Binder swaps against a VOC domain-containing protein

The target is a VOC domain-containing protein from Pseudomonadota.

Target sequence, possibly one domain of the protein: MKVAHVALWTADLAEQAAFWQEFFSAQVGEKYVSQNRPGFESHFVQLSEGASIELMTLPVLADALTNKEGCGWAHVAISVGSKADVEALASKAAERGILVAPPRMTGDGFYEAIVSDPDGNLIEITSD

Starting minibinder: SARAFLESFYRENREVLEAGRSSSISRAQKRRVRRALRELFRSGELSLAEYAKSPWVDLMRRLN

Predicted complex (target, then binder):
Amino acid sequence: MKVAHVALWTADLAEQAAFWQEFFSAQVGEKYVSQNRPGFESHFVQLSEGASIELMTLPVLADALTNKEGCGWAHVAISVGSKADVEALASKAAERGILVAPPRMTGDGFYEAIVSDPDGNLIEITSD
Amino acid sequence: SARAFLESFYRENREVLEAGRSSSISRAQKRRVRRALRELFRSGELSLAEYAKSPWVDLMRRLN
């Protein structure tokens, strides 16, 4: 078994797709417009390997009301290469005002930072 | 200034942020926070080392 994809809801599909393409250099697939769910649109985003990310929108979405340290999904972690690659992306995130947690060593020996996407979803960027 | 905005924003929204209710803060206000941090980093007024020790780390953890 392996993770096929993870999905997120976004209030602005174009803004979210641009973030993945510009920040992660991801390949953004063609927009899907649902025939069965009026106003549903999505993009699939592919990194160099691993699971894809599904970006989804509807015309009206409820705001997230959960505490970020509440029960549920916390973040997606993306392995981005070396410690230097983590530092470069963290600096890029800082210059975009989306750095949440600066790079640090974890207790289990990974070097990682946390960034925010346009909808406030947390993305952990980690060394291989 | 960007720093003055962040200080005022954090002070005025502390209860909302500490309660974990950042969803009650508008997307426009969240964008203003990100813009202010971007300005501080791009101008060189704030480094990553300084950010790590600043209240802005806590603000960003609670805002998102």
């Amino acid at each position: 078994m392996k993770v096929a994809h993870v999905a997120l809801w976004t209030a602005d599909l174009a803004e979210q797709a641009a973030f993945w393409q510009e920040f992660f250099s991801a390949q953004v697939g063609e927009k899907y417009v649902s025939q069965n769910r009026p106003g549903f649109e999505s993009h699939f985003v592919q990194l160099s390997e691993g699971a894809s990310i599904e970006l989804m929108t509807l015309p009206v979405l409820a705001d997230a009301l959960t505490n970020k340290e509440g029960c549920g999904w916390a973040h997606v972690a993306i392995s981005v290469g070396s410690k230097a690659d983590v530092e470069a992306l963290a600096s890029k995130a800082a210059e975009r005002g989306i750095l949440v947690a600066p790079p640090r060593m974890t207790g289990d020996g990974f070097y990682e930072a946390i960034v925010s996407d346009p909808d406030g979803n947390l993305i952990e960027i980690t060394s291989d | 200034s960007a720093r003055a905005f962040l200080e005022s924003f954090y002070r005025e929204n502390r209860e909302v942020l500490e309660a974990g209710r950042s969803s009650s803060i508008s997307r426009a206000q969240k964008r203003r926070v990100r813009r202010a941090l971007r300005e501080l980093f791009r101008s060189g007024e704030l480094s990553l080392a300084e950010y790590a020790k600043s209240p802005w780390v806590d603000l960003m953890r609670r805002l998102n």

All structures and effects on binding described here are computer predictions, not laboratory measurements.

1. With F41D/R42K in the binder, computed binding goes down sharply from the starting design, which remains the baseline. In binder helix 2, F41 rests against target A94, while R42 lies along target E95 and hydrogen-bonds to its backbone. The variant has no reliable modelled position, so its contacts are unknown. Trading an aromatic ring for a charge beside alanine is a plausible cost, though lysine may also be a poor substitute for arginine.

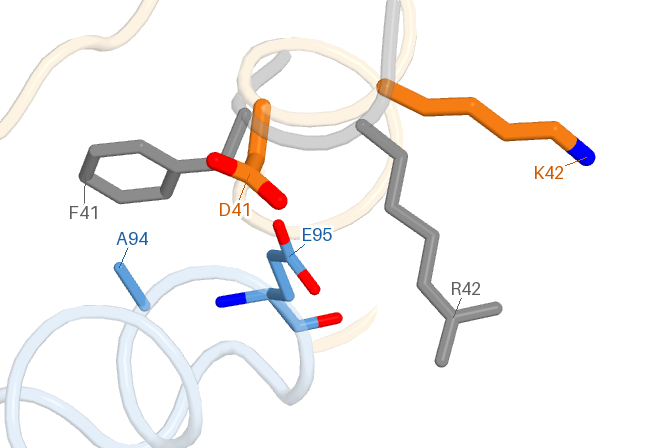
F41D/R42K laid onto the earlier pose near target A94 and E95, with old side chains gray, new ones orange and target residues blue. In every panel, a dashed line is a polar contact in that particular model; the text follows the consensus of the predictions, so the two can differ.

2. R31V/A52E sends computed binding down. Binder R31 only grazes target E15, whereas A52, in helix 3, sits against target P102. A long, charged glutamate may suit that proline less well than a methyl group does, but the variant's placement is uncertain and either swap could be responsible.

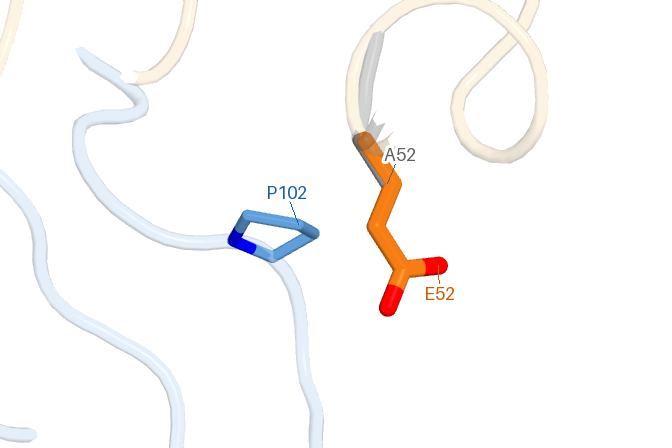
A52E beside target P102.

3. Computed binding goes down with M60L alone. In binder helix 4, M60 lies against target I98 and V100. Leucine is also hydrophobic, but shorter and branched, so methionine's reach and flexibility may matter here. There is no dependable model of the new complex to confirm this.

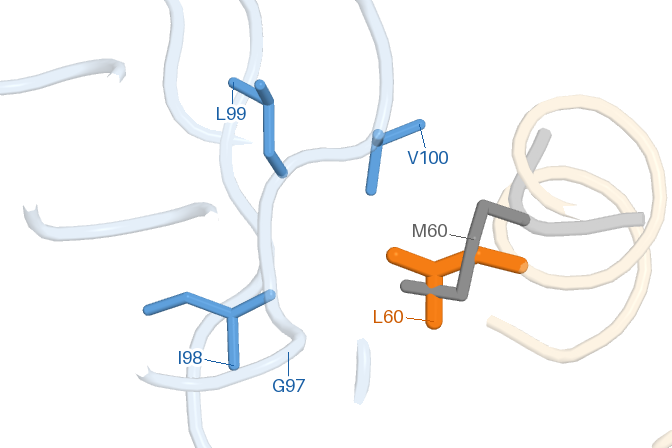
M60L with target G97, I98, L99 and V100.

4. For M60Y/N64Y, computed binding goes far down. Besides replacing the methionine, this removes binder N64, the last residue, which hydrogen-bonds to target S116 and fits against S116 and G120. Bulky rings may be hard to accommodate at either site, although the variant cannot be placed well enough to tell.

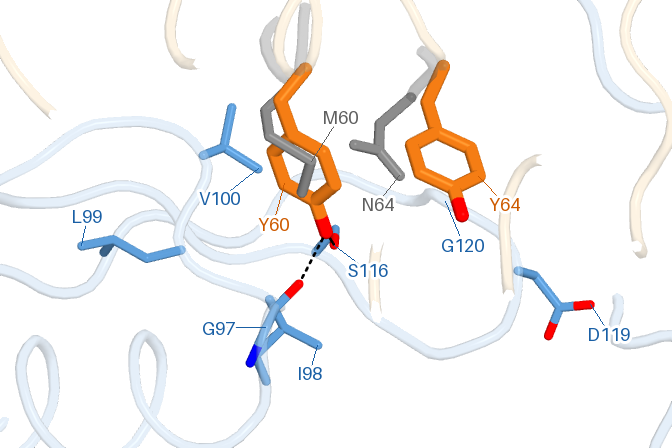
M60Y/N64Y with target G97 through V100, S116, D119 and G120.

5. L37F/F41L takes computed binding down steeply. In binder helix 2, L37 lightly brushes target A94 and G97, and F41 sits on A94. The swaps move the ring one helical turn while preserving composition, and no clear binding arrangement emerges. This suggests that the position of the bulk matters as well as its hydrophobicity.

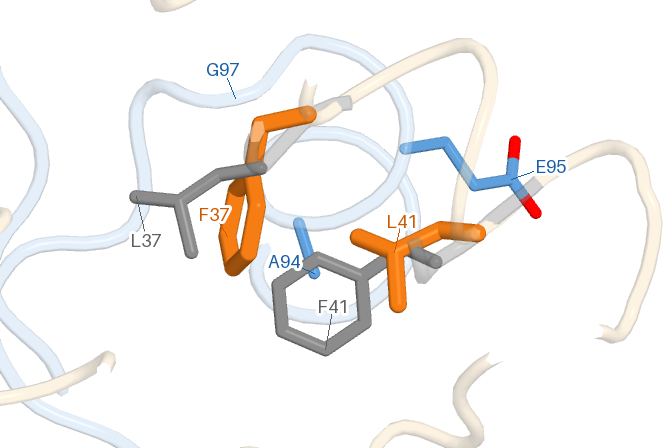
L37F/F41L near target A94, E95 and G97.

6. With R27Y/F41K, computed binding goes down by a wide margin. Binder R27, in helix 2, forms salt bridges with target E15 and D119 and hydrogen-bonds to the backbone of P118. The variant removes a positive charge from that acidic patch and puts one where F41 meets the nonpolar target A94. Its contacts are unresolved, and the two effects cannot be separated.

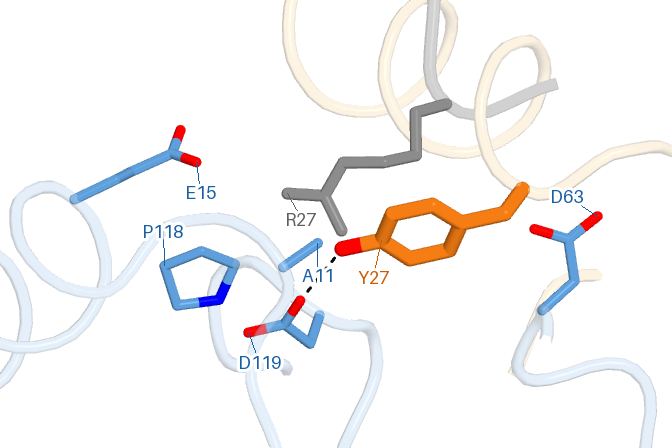
R27Y among target A11, E15, D63, P118 and D119.

7. R31Q/R61L moves computed binding up, and both swaps enter the baseline. Binder Q31 skims target E15 much as arginine does, and L61, in helix 4, keeps the contact with target V100. Leucine is a reasonable partner for valine, but these essentially unchanged contacts do not explain the gain or show which swap supplies it.

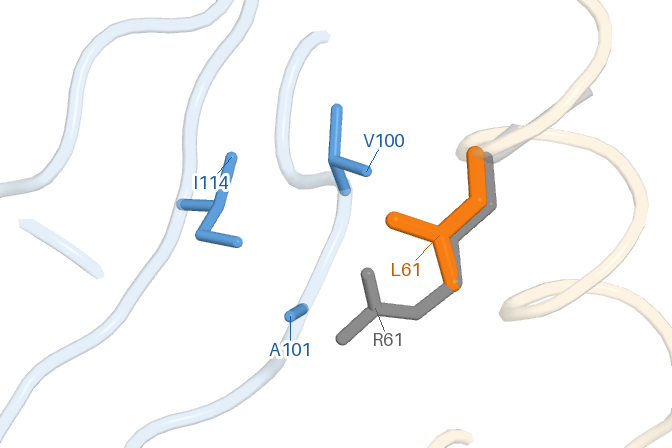
R61L near target V100, A101 and I114.

8. The single swap S23V brings computed binding down sharply. Binder S23 is in a loop at the edge of target D63, A64 and T66, and valine makes no lasting contact there. Binder S22 gains hydrogen bonds to the target backbone at T66 and K68, as does R34 at D117. Meanwhile, binder R27 loses its bond to target P118, and binder A52 and N64 stop packing against target P102 and S116, respectively. The small polar serine may help the loop seat the whole binder.

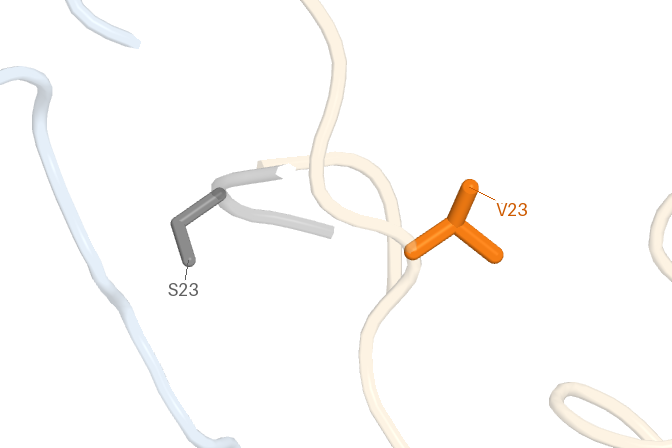
S23V, with the old binder laid onto the new pose and no target residue near enough to draw.

9. Computed binding goes up with R38G, which joins the baseline. In binder helix 2, arginine lies against target E95 and R96, while glycine makes only glancing contact with A94 through G97. Glycine usually costs helix stability, but removing a long, positive side chain beside target R96 may relieve crowding or repulsion.

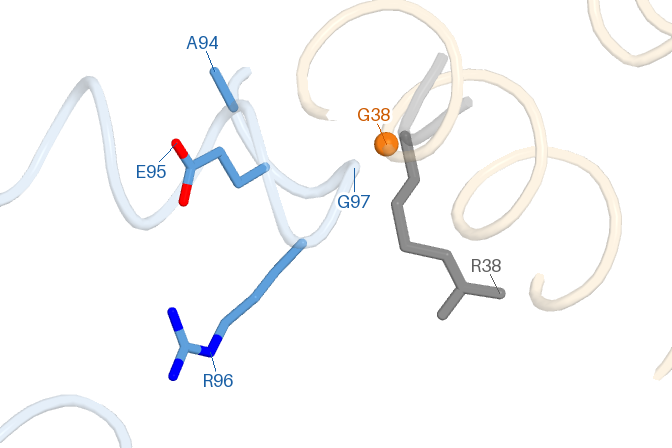
R38G facing target A94, E95, R96 and G97.

10. With L61R/N64Q, computed binding goes up, making this variant the baseline. Binder position 61 returns to arginine and now only brushes target V100. Q64 keeps asparagine's hydrogen bond to target S116 and its contacts with S116 and G120, and also reaches V100 and L122. Glutamine's extra methylene is a likely explanation, though N64Q is not tested alone.

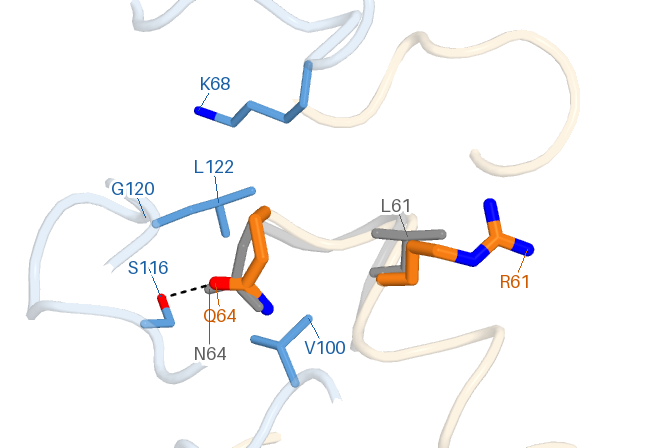
L61R/N64Q with target K68, V100, S116, G120 and L122.

11. R42Y/Q64Y drives computed binding far down. Binder Y42 loses arginine's hydrogen bond to the target E95 backbone and hardly meets that residue. Y64 retains only target G120, giving up S116, V100 and L122. Elsewhere, binder M60 settles against target V100, but binder G20 loses its backbone hydrogen bond to target T66, and binder L37 its packing against target G97. Neither ring seems able to replace the flexible polar side chain.

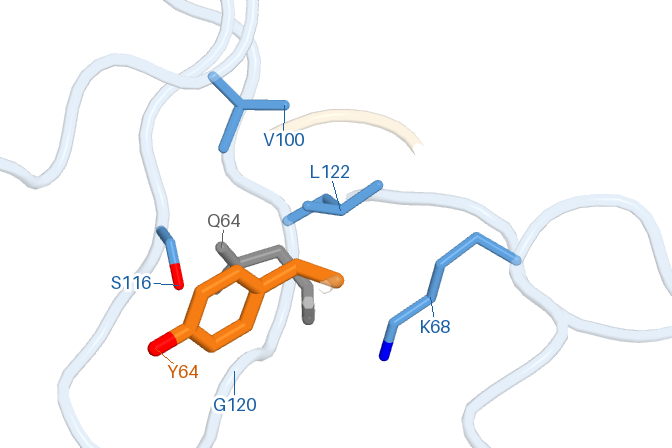
Q64Y with target K68, V100, S116, G120 and L122.

12. For F41D/R61I, computed binding goes down heavily. Binder R61 has only a light contact with target V100, and the leucine of variant 7 suggests that a hydrophobic residue is acceptable there. Suspicion therefore falls on aspartate replacing the ring at target A94, although no trustworthy complex is available to check.

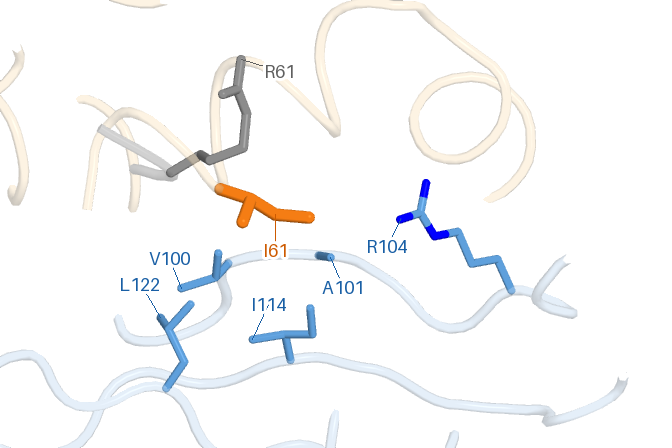
R61I near target V100, A101, R104, I114 and L122.

13. F41L/V57G pushes computed binding a long way down. Binder V57, in helix 4, just reaches target V100 and P102, and where the variant sits is unclear. Leucine may cover target A94 less well than F41 does, glycine may loosen helix 4, or both may contribute.

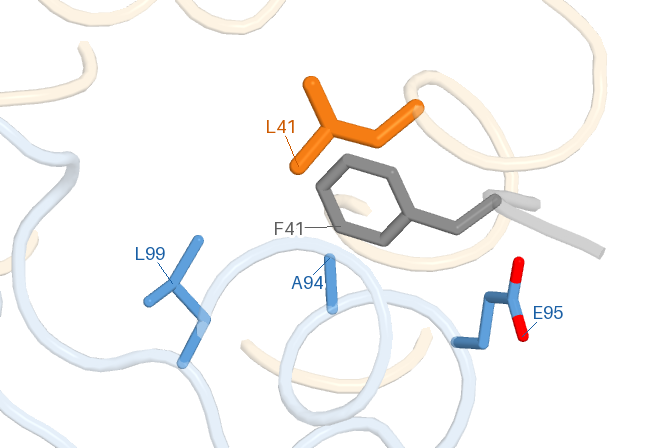
F41L beside target A94, E95 and L99.

14. Computed binding goes down steeply with Q31R/M60K. Binder position 31 loses its faint contact with target E15. M60, which in this baseline only skirts target G97 through V100, gives way to a lysine that hydrogen-bonds to the G97 backbone. However, binder R27 loses its salt bridges to target E15 and D119, and binder L37 no longer rests on G97. A charge beside this largely nonpolar stretch may shift the binder, but the reversal at 31 could also matter.

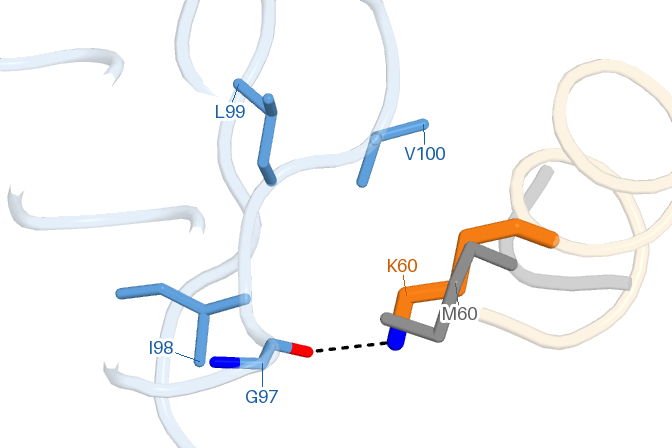
M60K with target G97, I98, L99 and V100.

15. With G20Y/F41D, computed binding goes far down. Binder G20 is a loop residue whose backbone hydrogen-bonds to target T66. Tyrosine could restrict that loop's shape, while aspartate again removes the ring from target A94. Both explanations are inferences, since the variant finds no convincing position on the target.

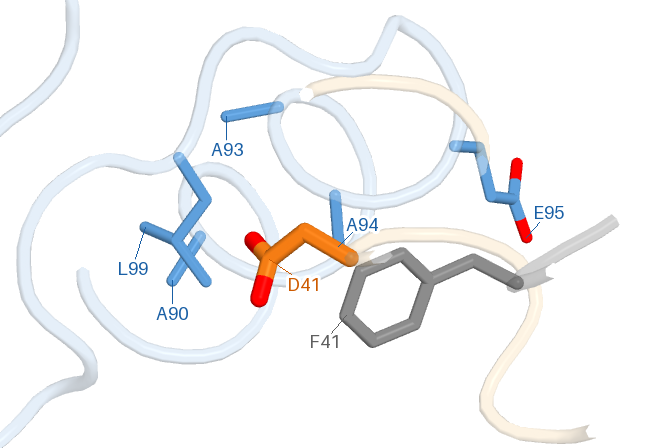
F41D laid onto the earlier pose near target A90, A93, A94, E95 and L99.

16. R27Y/L37Y leaves computed binding about level, and the baseline is kept. Binder Y27 hydrogen-bonds to target E15 in place of the salt bridges to E15 and D119. Y37 only grazes target A94 and G97, where leucine sits firmly against G97. Binder R34 gains a hydrogen bond to target S116, and binder Y51 and M60 gain packing against target V100, though Y51 loses its packing against L99. The gains may offset the losses, so the salt bridges appear replaceable in this setting.

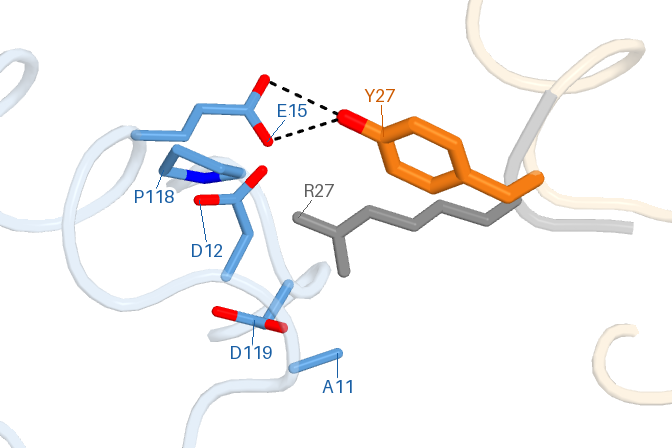
R27Y among target A11, D12, E15, P118 and D119.

The best design overall is variant 10, which carries R31Q/R38G/N64Q relative to the start and has much higher computed binding and a confidently predicted interface.

Final sequence: SARAFLESFYRENREVLEAGRSSSISRAQKQRVRRALGELFRSGELSLAEYAKSPWVDLMRRLQ

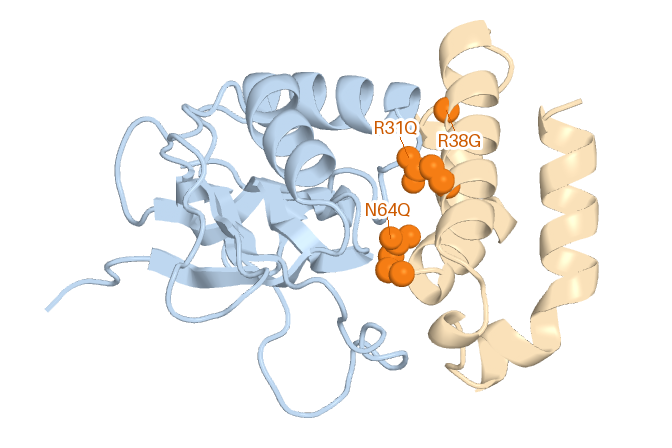
The whole final complex, with the target pale blue, the binder pale orange and side chains that differ from the start shown as orange spheres.

The predictions favor a binder that covers the target from A94 to P102, combining nonpolar packing with hydrogen bonds to the backbone. In the best design, binder F41 sits on target A94, R42 bonds to the target E95 backbone, and binder R34 and L37 lie against target G97. Binder Y51, which is never swapped, bonds to the backbone of target L99 and V100 and rests against L99 and P102. Phenylalanine looks worth keeping at 41, since computed binding goes far down in every variant with D, K or L there, although each includes a second swap.

Around that center, the predictions favor glycine over arginine at binder position 38 and, less certainly, glutamine at 64, whose amide bonds to target S116 while the side chain reaches V100 and L122. Small loop residues, binder G20 and S23, meet target T66. Binder R27 complements target E15 and D119, though a hydrogen-bonding tyrosine does about as well when paired with L37Y. Binder Q31 is retained without a clear contact explanation.

The swaps most directly disfavored by the predictions are S23V and M60L, each tested alone. Paired swaps also argue against tyrosine at binder positions 42, 60 or 64, and against lysine at 60.